# Mutational analysis of a minibinder against a VCBS repeat-containing protein

The target was a VCBS repeat-containing protein from Bacillota: MSQQIRKNDMLPYEEDLMKNRYLLTMQEGDVTGDGIPDKVYLYGSKTADTKSSFVDNISIVIEDGYSGKNSTITPDFNAGYNPRLFLGDFTADGVDDIKLSINSGGSGGYGYFYIYAYINNIPTEIFNFNQYNALFQYKVDYIDLYRVVVYNVNHDKLFVLDVSYKGDEYVSQYYDESGMLKMPIQGDVLGVNAIMPFIQNEEVNAYELLVYQRIIGPINSDTLGYIENVLSWDGKEFYSTRMSAVIPGLLLNPPVG

The starting minibinder had the sequence: MIKTFTREVEGLKTIVEIDGDDIYVTVEYEGETYKSKFFADSEEPDEIVADMLIEFYENKYLG

Predicted complex (target, then binder):
Amino acid sequence: MSQQIRKNDMLPYEEDLMKNRYLLTMQEGDVTGDGIPDKVYLYGSKTADTKSSFVDNISIVIEDGYSGKNSTITPDFNAGYNPRLFLGDFTADGVDDIKLSINSGGSGGYGYFYIYAYINNIPTEIFNFNQYNALFQYKVDYIDLYRVVVYNVNHDKLFVLDVSYKGDEYVSQYYDESGMLKMPIQGDVLGVNAIMPFIQNEEVNAYELLVYQRIIGPINSDTLGYIENVLSWDGKEFYSTRMSAVIPGLLLNPPVG
Amino acid sequence: MIKTFTREVEGLKTIVEIDGDDIYVTVEYEGETYKSKFFADSEEPDEIVADMLIEFYENKYLG
């Protein structure tokens, strides 16, 4: 059968079966640790509606540069938007690892993030966003005087945000004229919004993770700020080396230098 | 196209240059220059990402 599409002559999932995988991107790097660049392919499936950017059945195929053998990784949560790869050394062994990022498309702006490393010649998941979300849980409560308390239960850390920056229309929804909270109101910290690989010290050639999670008020579109969490590899797992809560800057009165 | 964002506070100058998913940060503080590279992995607009990174370095150096 030709790989060219024969529109309107096929049932929808016959088309999906015949075209169930598309190459989305490819990157090269030594991920197997033998000093020979490997090819890392990202595949996914798209429905017949070409206007949708949704990608289903996302998988990674690693072609060993020495042997030509393929290994396939299929993550548990493997569908969404803007699937993308990053190759870099997160484990400080001089060998590139594979980061997969997928946007959920949800109103909270969260995503699905995985990192894989070859351990004993087997591609091994060393980071999973869902496990991360379970380890970094928060309680978010509004309190008097335009303040919102963000408490990390797992690491016993507390942050206080001043939400008066959102303006009078916002605060009047929740606070009276004296700044007293009208009724109990809770927010949340959503799942991982972004993970930005970075190197702080140029002499250390290993990536750390800058993780952002959106702090929200009563609805997902009400962004109050972000949890900012730096993760580093300790030889077995990623661990938090610094956690902060930040408010997005406003351009009304920028600092004068 | 590269977008550049700069903020200077209390003698710390932070320059964020965003080129698609590649982000380059230069920090000048107390006569020293520090450089970092980030890979953007966010749905947020570039202005928000730059502000978050500027605040990251301001918190790191100014407390």
């Amino acid at each position: 059968m030709s790989q060219q599409i024969r529109k309107n002559d096929m049932l929808p999932y016959e088309e999906d079966l015949m075209k169930n995988r598309y190459l989305l991107t490819m990157q090269e790097g030594d991920v197997t640790g033998d000093g020979i660049p490997d090819k890392v392919y990202l595949y996914g499936s798209k429905t017949a509606d070409t206007k949708s950017s949704f990608v289903d059945n996302i998988s990674i195929v690693i072609e060993d540069g020495y042997s030509g053998k393929n290994s396939t990784i299929t993550p548990d949560f493997n569908a969404g938007y803007n699937p993308r790869l990053f190759l870099g050394d997160f484990t400080a062994d001089g060998v590139d690892d594979i980061k997969l990022s997928i946007n959920s498309g949800g109103s909270g702006g969260y995503g699905y993030f995985y990192i894989y490393a070859y351990i004993n010649n087997i591609p091994t998941e060393i980071f999973n966003f869902n496990q991360y979300n379970a380890l970094f849980q928060y309680k978010v409560d509004y309190i008097d005087l335009y303040r919102v308390v963000v408490y990390n239960v797992n690491h016993d850390k507390l942050f206080v945000l001043d939400v008066s920056y959102k303006g009078d229309e916002y605060v009047s929804q929740y606070y009276d004229e004296s700044g007293m909270l009208k009724m109990p109101i809770q927010g949340d910290v959503l799942g991982v919004n972004a993970i930005m690989p970075f190197i702080q010290n140029e002499e250390v050639n290993a990536y750390e993770l800058l993780v952002y999670q959106r702090i929200i008020g009563p609805i997902n579109s009400d962004t109050l700020g972000y949890i900012e969490n730096v993760l580093s590899w300790d030889g077995k797992e990623f661990y938090s080396t610094r956690m902060s809560a930040v408010i997005p800057g406003l351009l009304l009165n920028p600092p004068v230098g | 196209m590269i977008k550049t964002f700069t903020r200077e506070v209390e003698g710390l100058k932070t320059i964020v240059e965003i080129d698609g998913d590649d982000i380059y940060v230069t920090v000048e503080y107390e006569g020293e220059t520090y450089k970092s590279k980030f890979f953007a992995d966010s749905e947020e607009p570039d202005e928000i990402v730059a502000d978050m990174l500027i605040e990251f370095y301001e918190n790191k150096y100014l407390g």

All structures and mutational effects described here were computed, and none was measured in the laboratory.

## Strand 4 and the end of the helix

The first mutant combined F38H, E43M and F56Y. Binder F38, on strand 4, and F56, on the helix, both rested on target F198 and L210, with F56 also reaching E228 and V230. The binder's loop residue E43 hydrogen-bonded to target N103 and lay against G109. Predicted binding was far weaker, and the starting design remained the parent sequence. No reliable complex emerged; added polarity over a hydrophobic patch was a possible cause, but the mutations could not be separated.

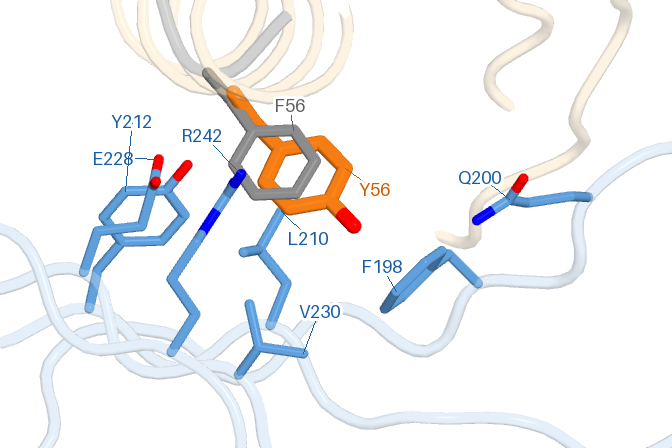
F56Y near target F198, L210 and V230, with the old side chain gray, the new one orange and target residues blue. Dashes in these pictures mark polar contacts in a single prediction; the text goes by what most predictions agree on, which may be fewer bonds.

F38L, I48V and K60R altered the ring on target F198 and L210, an isoleucine grazing target Y226, and a lysine hydrogen-bonded to target Q200. This mutant was predicted to bind about as tightly as the parent sequence and was not retained. L38 kept only the F198 contact, V48 still grazed Y226, and R60 preserved the hydrogen bond while approaching the like charge of target R242. These conservative exchanges apparently left enough of the original chemistry intact.

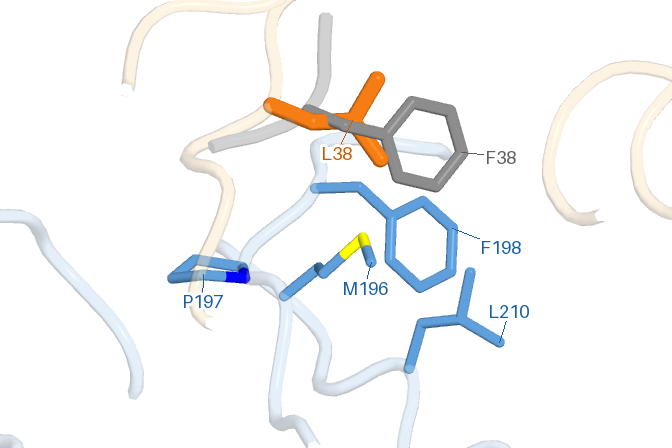
F38L beside target M196, P197, F198 and L210.

F39L was paired with N59Q. Binder F39 lay against target F86 and P197 and shared a backbone hydrogen bond with the latter, while the backbone of binder N59 bonded to target R242. The pair was predicted to bind far more weakly and was discarded. No dependable pose was found, though leucine may have covered the target surface less well than a flat ring.

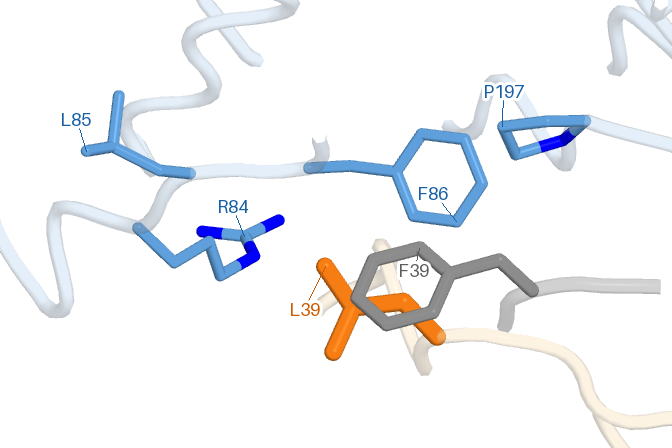
F39L beside target R84, L85, F86 and P197.

The single mutation F56D replaced the ring contacting target F198, L210, E228 and V230. Much weaker binding was predicted, and the parent sequence stood. The mutant could not be placed with confidence, probably because aspartate removed hydrophobic surface and brought a negative charge toward target E228.

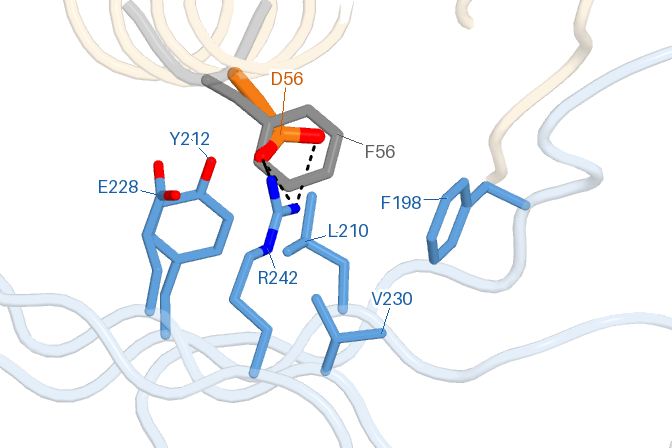
F56D among target F198, L210, E228 and V230.

K35N changed a strand 4 lysine that only brushed target E202. Predicted binding was essentially unchanged, and the mutation was not kept. N35 made no persistent contact, suggesting that the lysine's proximity to an opposite charge had contributed little.

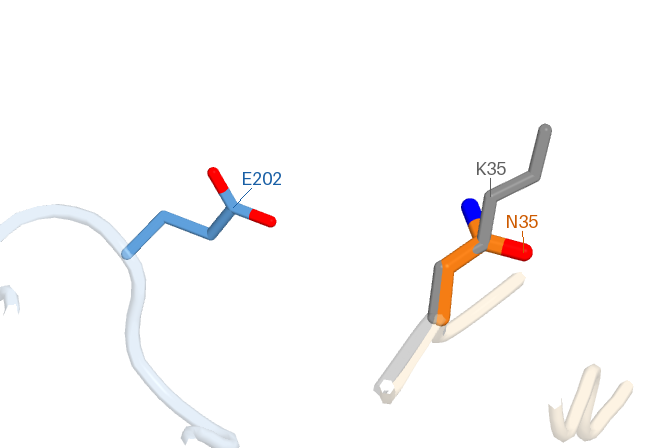
K35N near target E202.

F39W enlarged the ring lying on target F86 and P197. This mutant was predicted to bind far more tightly and became the parent sequence. W39 retained both contacts and the backbone bond, and extended onto target R84. Binder K37 gained a backbone hydrogen bond with target I199, while binder E44 lost its bond to target N193. The broader indole probably filled the site better, lying against the arginine and steadying the pairing of binder and target strands.

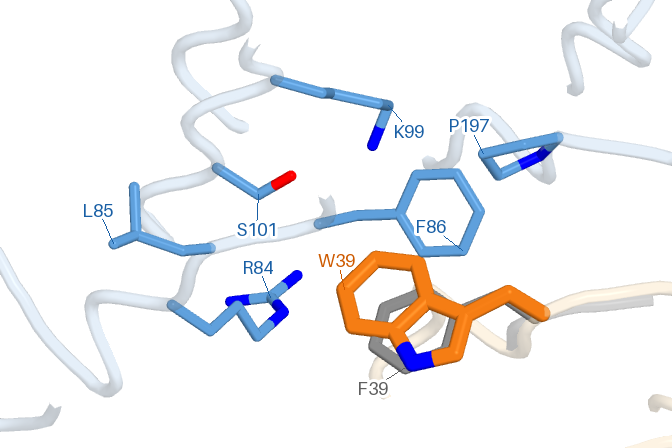
F39W beside target R84, F86, K99 and P197.

## The loop and its hydrophobic neighbours

E43Y and E44Q replaced two acidic loop residues. E43 had leaned on target N103, and E44 had formed a salt bridge with target R214 and a hydrogen bond with Y226. The prediction was for far weaker binding, so neither was carried forward. Y43 hydrogen-bonded to the target backbone at N82 and S101 and contacted I102, N103 and F113, while Q44 turned to the backbone of target G108. Other bonds formed nearby, but the one between binder K37 and target I199 disappeared. The new loop contacts may have come at the expense of fit elsewhere.

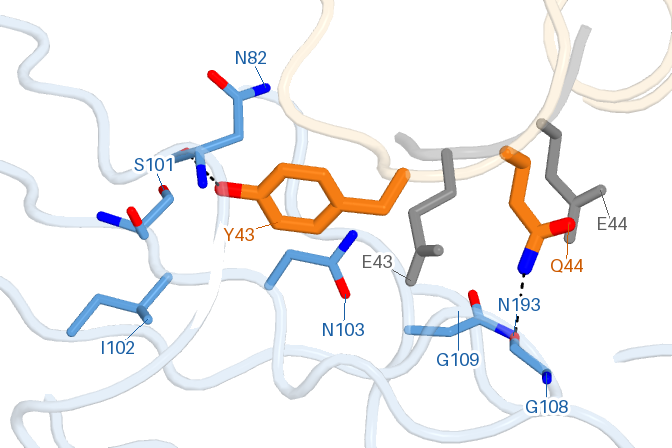
E43Y and E44Q with target N82, S101, N103 and G108.

On the helix, L53Q and F56Y altered the leucine touching target M196 and the ring touching target L210, E228 and V230. The mutant was predicted to bind far more weakly and was set aside. It gave no trustworthy pose. Both mutations put polar groups on a largely nonpolar face, where burying them may have been costly.

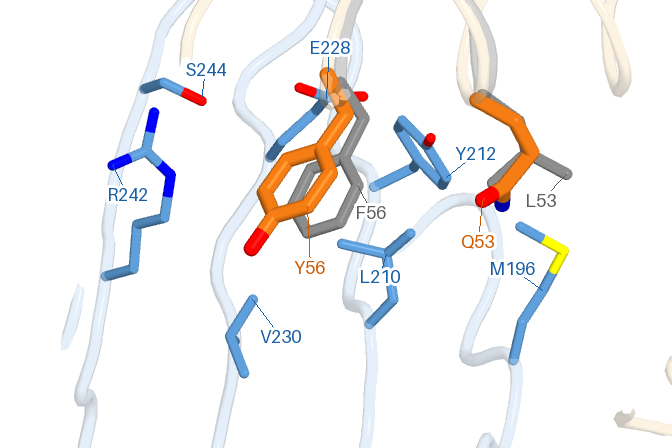
L53Q and F56Y, laid onto the parent pose, near target M196, L210 and V230.

The next mutant carried F38L, E43Q and F56Y. In the parent sequence, F38 covered target M196, F198 and L210, E43 met target N103, and F56 sat on target L210, E228 and V230. Binding was predicted to be weaker, and the mutations were dropped. Q43 bonded to the target backbone at G109 and Y110, and Y56 kept its packing while adding target F198 and a hydrogen bond to Q200, but L38 reached only F198. Because F38L had been tolerated in an earlier combination, these contacts offered no clear explanation.

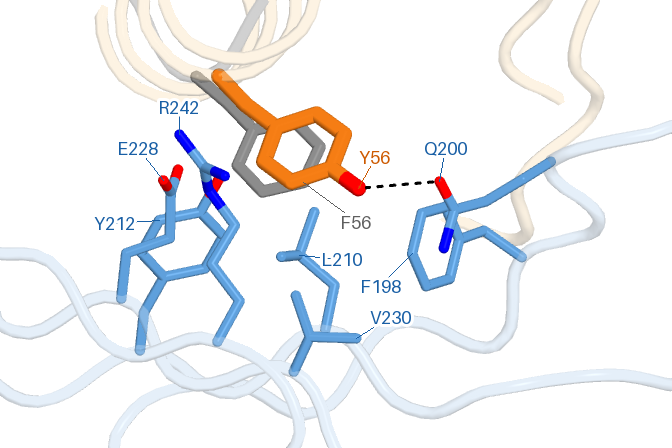
F56Y with target F198, Q200, L210, E228 and V230.

A40F and D41Q were introduced together. Binder A40 scarcely reached target M196, whereas D41 formed salt bridges with target R84 and K99, hydrogen-bonded to S101 and touched I195. Predicted binding fell sharply, leaving the parent sequence in place. No convincing complex was obtained. Removing the charge that faced two basic residues was a plausible cause, although the phenylalanine might also have crowded the loop.

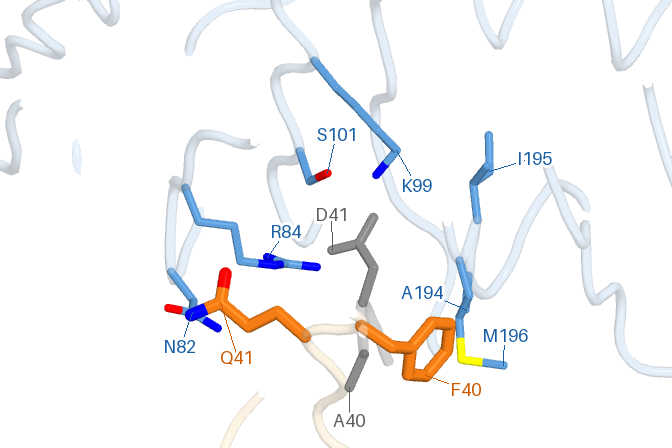
A40F and D41Q, laid onto the parent pose, near target R84, K99, S101 and M196.

## The helix face and the adjoining loop

I48F, E55L and K60H spanned the helix. I48 had made glancing contact with target Y226, E55 had rested on target V246, and K60 had bonded to target Q200. Predicted to bind more tightly, this mutant became the parent sequence. F48 packed against target Y226 and P248, L55 only skimmed V246 and I247, and H60 hydrogen-bonded to target R242. Binder E44 lost its salt bridge with target R214, which was therefore apparently dispensable. An aromatic ring suits tyrosine and proline surfaces, but the contribution of F48 was not isolated.

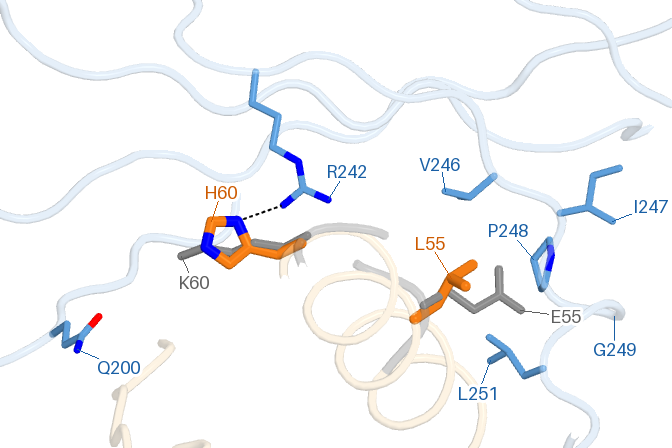
E55L and K60H with target Q200, R242, V246 and I247.

I23N and E43L changed a strand 3 residue at the fringe of target M196 and the glutamate hydrogen-bonded to target N103. The mutant was predicted to bind more weakly and was not adopted. N23 had no lasting contact, while L43 lay against target N103, G109, Y110 and N193, forming a backbone bond with the last. Binder K37 again lost its bond to target I199, and binder F38 left target M196, so a disturbance of strand 4 may have outweighed the gains.

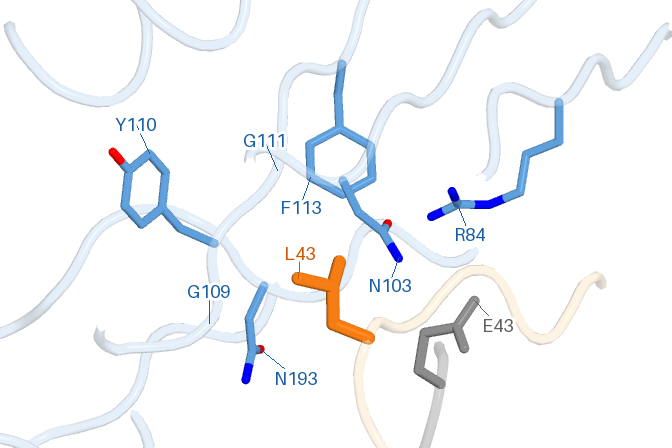
E43L among target N103, G109, Y110 and N193.

## The sheet and the residues flanking it

Of the residues replaced in R7Y, V9S and V49I, the two on strand 1 had no stable target contact, and V49 touched target M196. Predicted binding stayed about the same, and the parent sequence was kept. Y7 merely brushed target L251, S9 remained unengaged, and I49 grazed M196, consistent with peripheral roles.

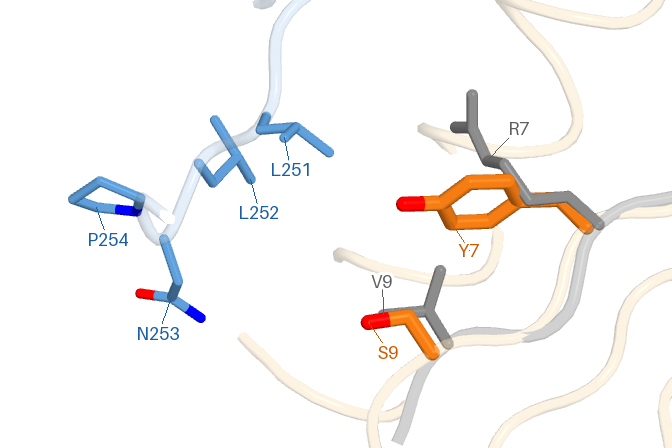
R7Y and V9S near target L251, L252, N253 and P254.

W39E, F48D and D51N followed. Binder W39 had covered target R84, L85, F86 and P197, and F48 had covered target Y226 and P248, while D51 had no regular partner. The mutant was predicted to bind far more weakly and was rejected. E39 kept the backbone bond and touched F86 and P197 but no longer R84 or L85, and neither D48 nor N51 engaged the target. The loss of two aromatic surfaces was the likeliest reason.

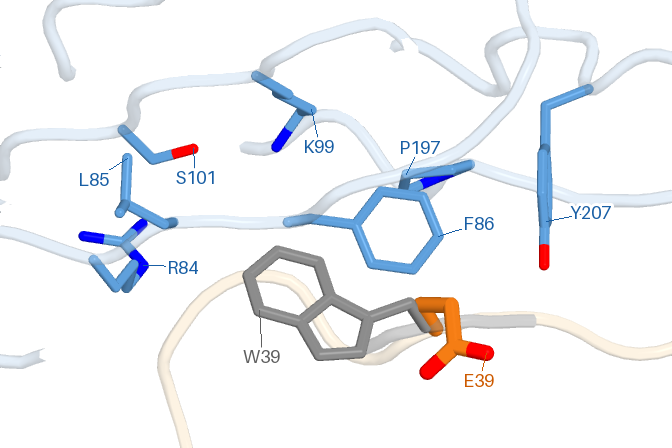
W39E beside target R84, L85, F86 and P197.

R7I, S36T and K37W all lay in the binder's sheet. R7 lacked a steady partner, S36 lightly touched target I199 and Q200, and K37 made the backbone bond with I199 and a salt bridge with target E202. Far weaker binding was predicted, and none was retained. The pose was uncertain, but losing the salt bridge or adding bulk along the paired strand could have been responsible.

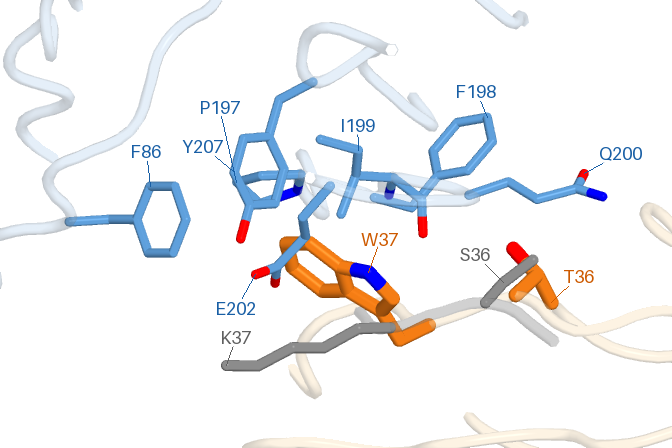
S36T and K37W, laid onto the parent pose, near target I199, Q200 and E202.

E43M and F48W replaced the glutamate bonded to target N103 and the ring on target Y226 and P248. This mutant was predicted to bind more tightly, and both mutations were kept. M43 left N103 for a more hydrophobic site formed by target A194, M196 and Y212, while W48 retained both its partners. Binder D41 gained hydrogen bonds to target R84 and I195, and binder S42 gained one to target N193. Either a better-seated loop or the larger ring could have accounted for the improvement.

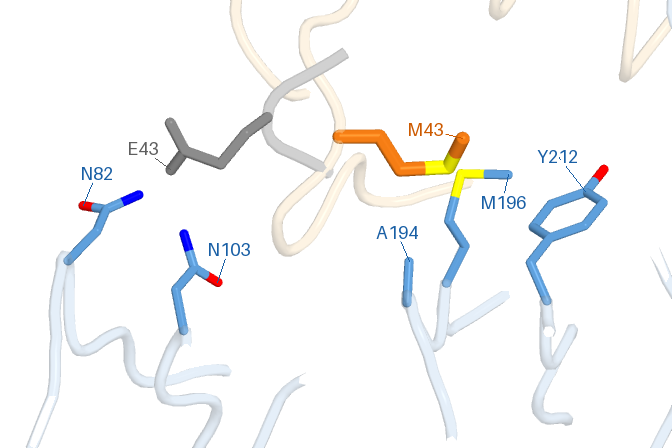
E43M with target N103, A194, M196 and Y212.

## The interface as a whole

The best design carried F39W, E43M, I48W, E55L and K60H. Its interface was modelled with confidence, and it was predicted to bind far more tightly than the starting design.

Its sequence was: MIKTFTREVEGLKTIVEIDGDDIYVTVEYEGETYKSKFWADSMEPDEWVADMLILFYENHYLG

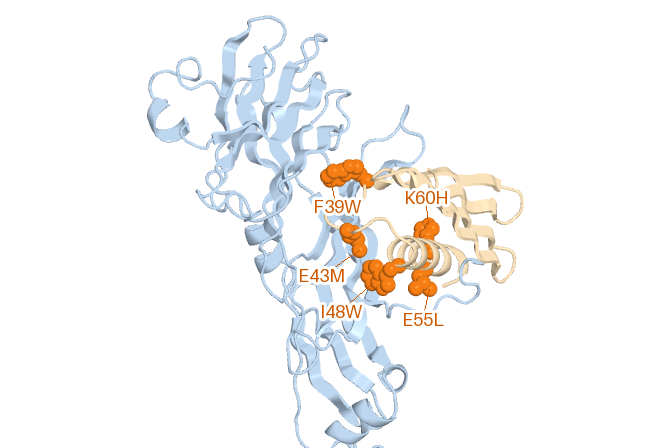
The final complex, with the target pale blue, the binder pale orange and side chains differing from the start as orange spheres.

The predictions favored a binder strand paired through positions 37 and 39 with the target backbone at I199 and P197. Tryptophan at binder position 39, covering target R84, F86 and P197, was the only improvement traced to a single mutation. Nearby, they favored a hydrophobic residue at 38 against target F198, and phenylalanine at 56 against target L210 and V230.

Combined mutations gave more tentative support to aspartate at 41 facing target K99 and R84, methionine at 43 and leucine at 53 against target M196, and a large aromatic at 48 on target Y226 and P248. Binder M52 also packed on target Y212, Y226, V246 and P248, but was never varied.

The predictions disfavored acidic replacements for the aromatic anchors, along with every combination that contained F56Y or replaced binder K37 or D41. Extra hydrogen bonds were a poor guide, since several mutants gained them and were still predicted to bind more weakly.